Scientist: The target is a putative endonuclease from Aquimarina brevivitae, possibly just one domain of it: MGPPLNKAVSCIEAAFFIYKFMSTEKEIGCYILSSQKINKFYIGACQENLNQRIQKHNTSFYGKKSYTSITNDWTLYLFIPTKTYTQAIAIEQKIKAMKSRTYIQNLKKYPEMVEKLMLKTSST

The starting binder is this nanobody: EVQLVESGGGLVQAGGSLRLSCVASGITSGFGFAAWYRQPPGNERDWVATIVGRTPFYADSVKGRFTVSRDNAKNTLYLQMNSLEPEDTATYYCWDQRTNIWGQGTLVTVSS

Colleague: All the structures and binding effects here are predictions rather than measurements, and they may be mistaken.

Scientist: Up, down or flat: what does the nanobody mutation F57L do to binding?

Colleague: Down, according to the prediction. F57, numbered straight along the chain, sits in CDR2 and rests against M118 and L119 on a target helix. Leucine is also hydrophobic, but it is smaller and lacks the flat ring, so it may cover that pair less well. The mutant has no dependable binding pose.

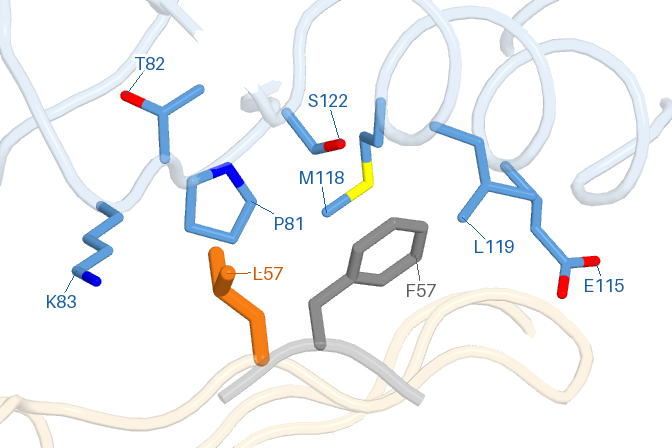
F57L is shown near target residues including M118 and L119, with the old side chain in gray, the new one in orange and the target in blue. Throughout, dashed lines are the polar contacts of just the one model drawn; the text goes by what most predictions agree on, which may be fewer bonds.

Scientist: Could Y58K give the binder a tighter hold on the target?

Colleague: Yes, a tighter hold is predicted. This CDR2 position only grazes the target's K83, whether it carries tyrosine or lysine. Elsewhere, the binder's framework residue Q39 gains packing against the target's F21. The local contacts don't explain the improvement, so it may be indirect. Y58K goes into the parent sequence.

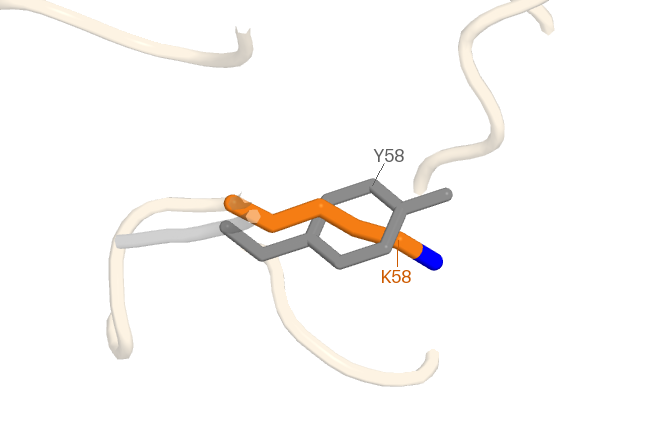
Y58K is shown with no target residue close enough to draw.

Scientist: I'm worried T55N might wreck binding. Should I be?

Colleague: Yes, binding is predicted to worsen sharply. T55 in CDR2 hydrogen-bonds to the target's E115 and packs against both E115 and L119. Threonine suits that mixed job because it has a hydroxyl and a methyl. Asparagine can make hydrogen bonds too, but has a different reach and no methyl, which may be why no convincing complex emerges.

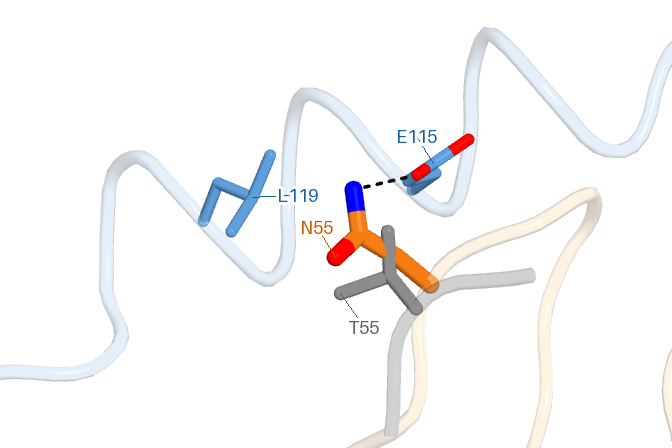
T55N is shown beside the target's E115 and L119.

Scientist: Does V52L send binding up, down or nowhere?

Colleague: Far down, as modelled. V52, also in CDR2, nestles against P111, V114 and E115 on the target helix. Leucine keeps the hydrophobic character but extends farther from the backbone, and the mutant cannot be placed reliably. My inference is that this spot fits a compact side chain and has little room to spare.

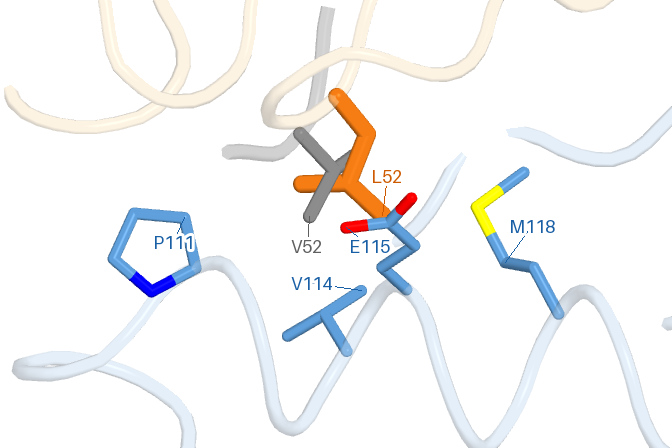
V52L is shown with the target's P111, V114, E115 and M118.

Scientist: Might F57Y tighten the grip?

Colleague: No, the predicted grip is much looser. Tyrosine keeps the ring that lies against the target's M118 and L119 and adds only a hydroxyl, yet the binding arrangement becomes uncertain. The hydroxyl may crowd the interface or lose its water without finding a partner. Being aromatic doesn't seem to be enough here.

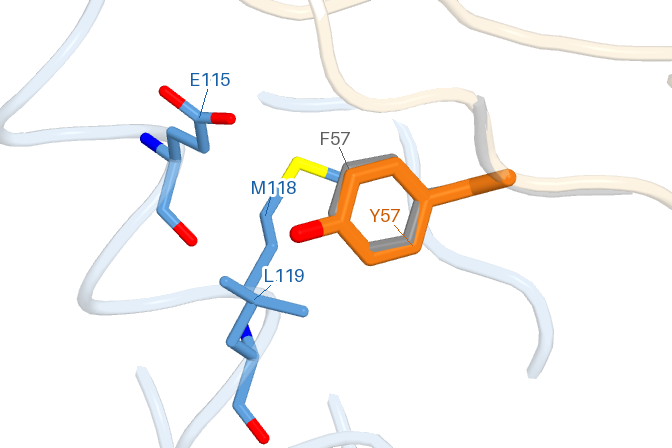
F57Y, laid onto the parent's pose, is shown with the target's E115, M118 and L119.

Scientist: Should I worry about T50A?

Colleague: Yes, it is expected to weaken binding greatly. T50 in CDR2 only brushes the target's P81, but with alanine there is no trustworthy pose. So slight a contact doesn't account for the loss. Perhaps the threonine, with its hydroxyl, helps hold the nanobody's own binding surface in shape.

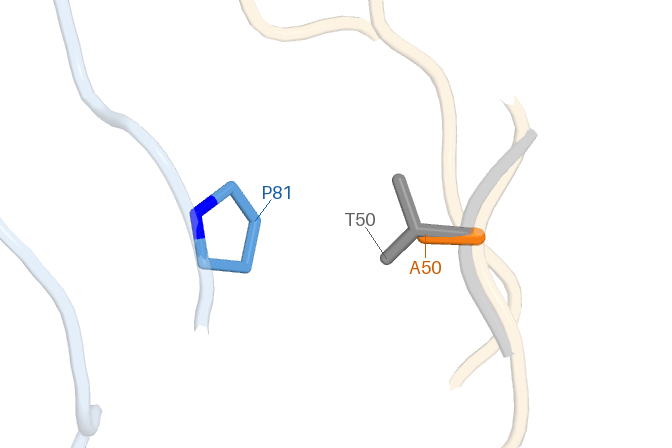
T50A, laid onto the parent's pose, is shown next to the target's P81.

Scientist: And F57S: up, down or flat?

Colleague: Steeply down in the prediction. Serine replaces the ring with a small polar group, and the mutant finds no clear seat on the target. It probably leaves the greasy side chains of the target's M118 and L119 uncovered.

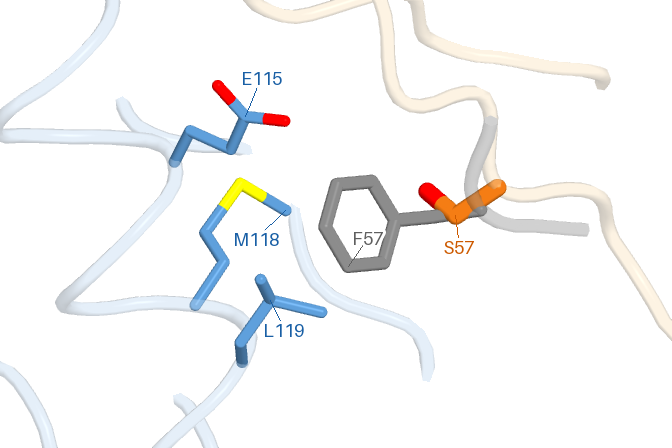
F57S is shown with the target's E115, M118 and L119.

Scientist: Could F33W make the binder hold on more firmly?

Colleague: No, the computed hold is far weaker. In the parent sequence, F33 in CDR1 contacts the target's L78, I80 and P81 on a strand and V114 on the helix. That is a hydrophobic setting, but tryptophan's double ring may be too bulky to fit between strand and helix. Where this mutant would sit is unresolved.

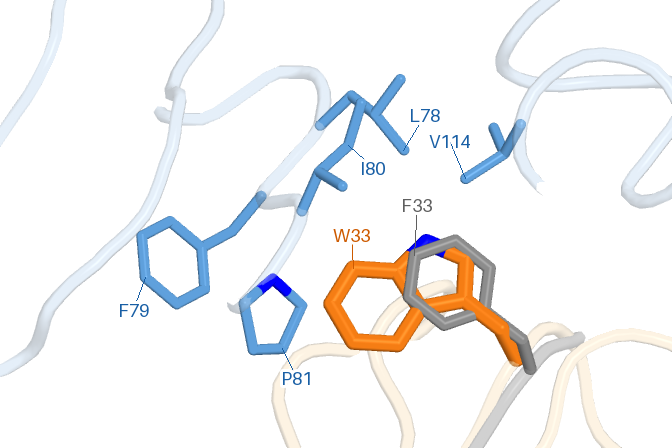
F33W, laid onto the parent's pose, is shown with the target's L78, F79, I80, P81 and V114.

Scientist: Is there reason to fear F57N?

Colleague: Yes, predicted binding falls a long way, with no credible pose. Asparagine's amide is flat, but it is small and polar, so it is likely a poor partner for the target's M118 and L119. As with leucine, tyrosine and serine, it lacks phenylalanine's combination of a broad face and wholly nonpolar chemistry.

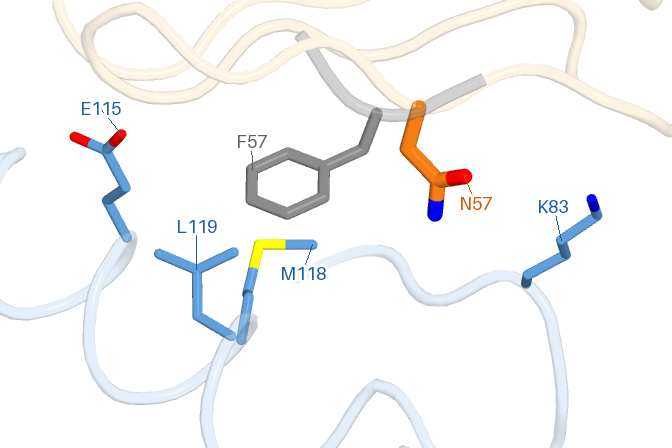
F57N is shown with the target's K83, E115, M118 and L119.

Scientist: Which way does the double mutant G32D/F57V move binding?

Colleague: Down, and by a lot, the prediction says. G32 in CDR1 lies at the fringe of the target's P111, and aspartate adds bulk and charge where there was no side chain. Valine at 57 offers the target's M118 and L119 much less surface than the ring does. No stable arrangement is predicted. The other substitutions at 57 make valine a suspect, but this mutant can't separate the two mutations.

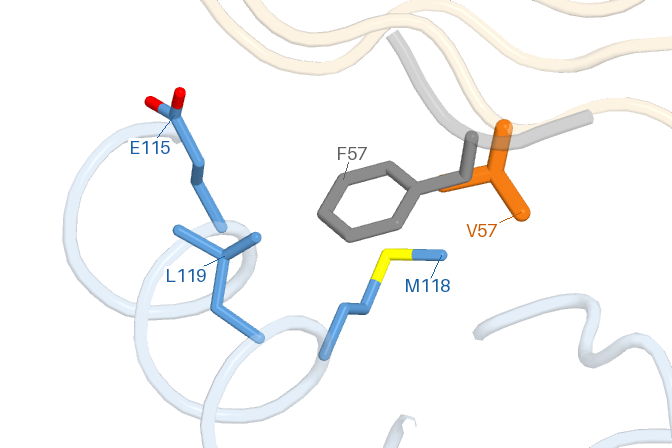
The F57V mutation is shown with the target's E115, M118 and L119.

Scientist: Could F33M give a tighter hold?

Colleague: Yes, the modelled hold is tighter. Methionine keeps the packing against the target's I80, P81 and V114, though it gives up L78. The binder's R54 also gains a backbone hydrogen bond to the target's E115. Given the tryptophan result, a slimmer, flexible hydrophobic chain may let the two surfaces settle together better. F33M joins Y58K in the parent sequence.

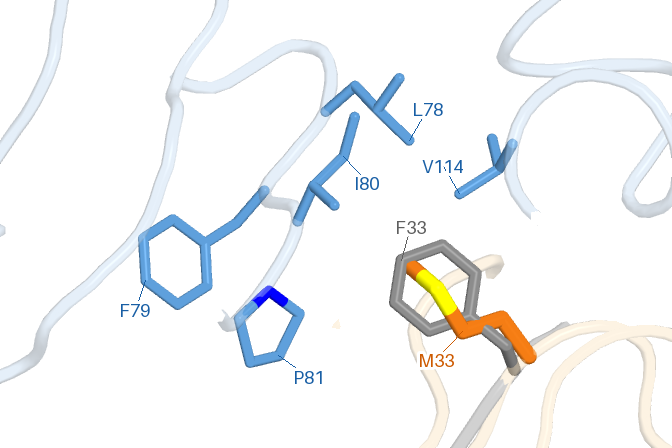
F33M is shown with the target's L78, F79, I80, P81 and V114.

Scientist: I'm uneasy that T50S/G53L might damage binding. Should I be?

Colleague: No, the pair is predicted to enhance it. Serine at 50 keeps a hydroxyl and the same light touch on the target's P81. G53 in CDR2 only skims the target's P111 and E115, whereas leucine packs against P111, E112 and E115. Glutamates are charged at their tips, but their carbon stems can support such packing.

Other contacts shift too. The binder's M33 trades the target's I80 and V114 for M118, the binder's V52 also loses V114, and Q97 in CDR3 gains a hydrogen bond to the backbone of the target's F79. The leucine is a tempting explanation, but neither mutation appears alone, so the credit stays with the pair. Both enter the parent sequence.

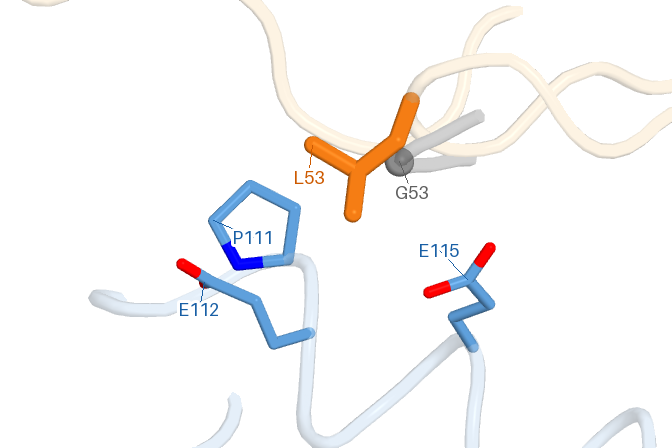
The G53L mutation is shown with the target's P111, E112 and E115.

Scientist: Up, down or flat for W95D?

Colleague: Heavily down, as computed. W95 in CDR3 lays its large ring against F79 and P81 on the target strand. Aspartate removes that surface and puts a negative charge beside nonpolar residues, which plausibly explains why the mutant has no well-defined pose.

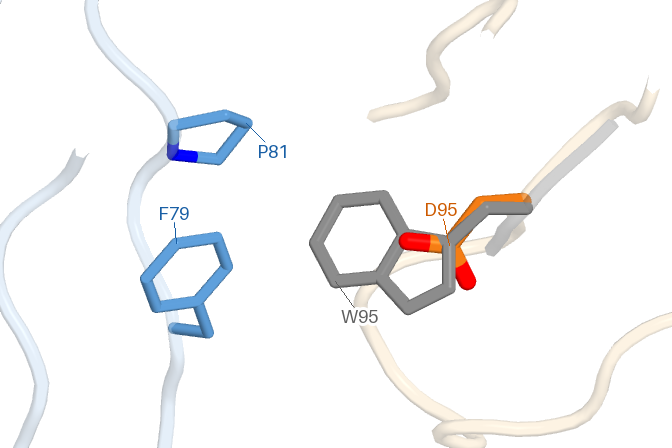
W95D, laid onto the parent's pose, is shown with the target's F79 and P81.

Scientist: Would S50F strengthen the hold?

Colleague: No, a much weaker hold is expected. Serine makes only glancing contact with the target's P81, and with phenylalanine the complex can't be modelled with confidence. The ring may crowd its neighbors. Since alanine also fares badly, while threonine and serine both appear in well-placed designs, position 50 seems to prefer a small side chain with a hydroxyl.

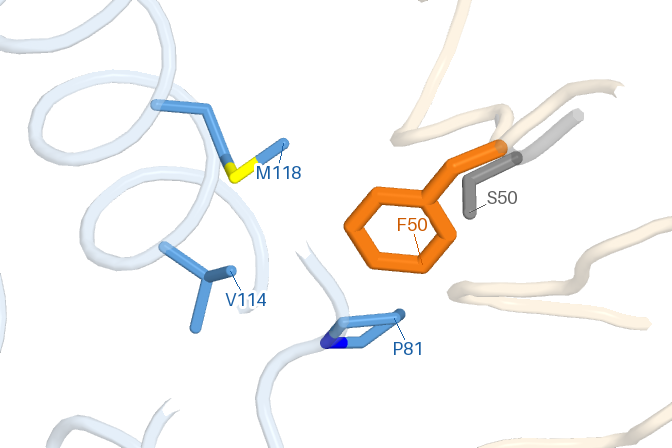
S50F is shown with the target's P81, V114 and M118.

Scientist: Should R98L make me nervous?

Colleague: No, it seems to leave predicted binding about where it is. R98 in CDR3 lies loosely by the target's K108, K109 and P111, and leucine retains only a faint contact with K108. Removing a positive charge near lysines might sound helpful, but the position is probably too peripheral to matter much. The parent sequence keeps its arginine.

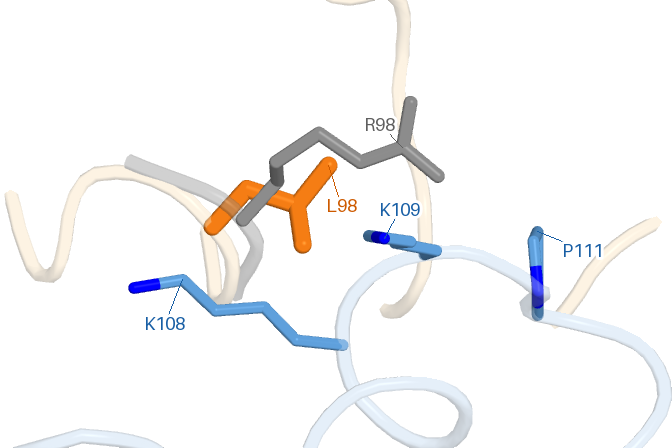
R98L is shown with the target's K108, K109 and P111.

Scientist: Does N100D push binding up, push it down or leave it flat?

Colleague: Roughly flat in the prediction. N100 in CDR3 just reaches the target's L76, and aspartate makes no consistent contact with the target. The modelled pose changes, though, so a similar outcome doesn't mean an identical interface. The mutation isn't carried forward.

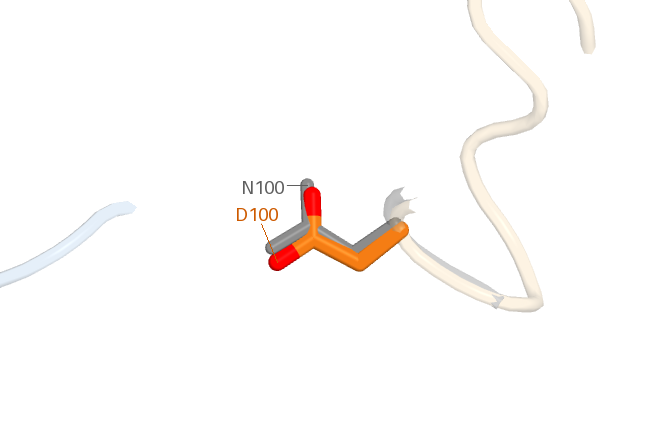
N100D is shown with the old binder laid onto the new pose and no target residue close enough to draw.

Scientist: Which design comes out best overall?

Colleague: The one carrying F33M/T50S/G53L/Y58K. It is predicted to bind far better than the starting nanobody, although confidence in its interface is only moderate. Its sequence is: EVQLVESGGGLVQAGGSLRLSCVASGITSGFGMAAWYRQPPGNERDWVASIVLRTPFKADSVKGRFTVSRDNAKNTLYLQMNSLEPEDTATYYCWDQRTNIWGQGTLVTVSS

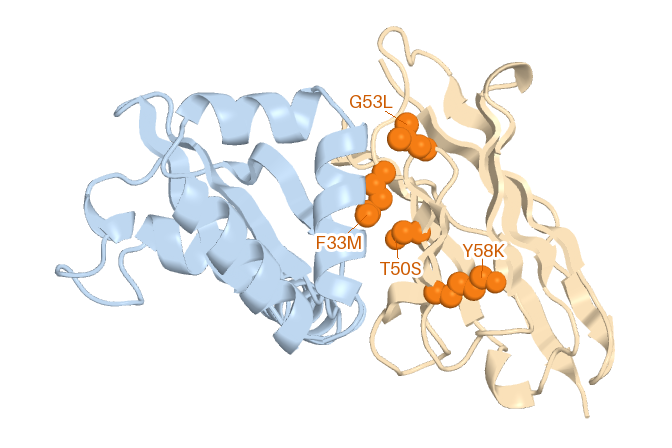
The whole final complex is shown with the target in pale blue, the binder in pale orange and the side chains that differ from the start as orange spheres.

Scientist: So what does this target want from a binder?

Colleague: The predictions favor closely fitted, mostly nonpolar coverage of a helix and a neighboring strand. Along the target helix, from P111 to L119, they favor the binder's phenylalanine at 57, a compact valine at 52 and threonine at 55, which both packs and hydrogen-bonds to the target's E115. Leucine at 53 adds coverage, with the caveat that it comes paired with serine at 50.

At the strand, they favor the binder's large hydrophobic W95 against the target's F79 and P81, and a flexible methionine at 33 spanning the target's P81 and M118. The binder's Q97 packs against the target's L78 and bonds to the F79 backbone. Framework salt bridges join the binder's R45 to the target's E25 and E27, and the binder's D60 to the target's K83, though no mutant probes these. Lysine is favored at binder position 58 for unclear reasons, while the changes at 98 and 100 make little difference.

In the binder, the predictions argue against extra bulk at 33, 50 or 52, losing the hydroxyl at 50, asparagine at 55, aspartate at 95 and replacing F57, even with something as similar as tyrosine.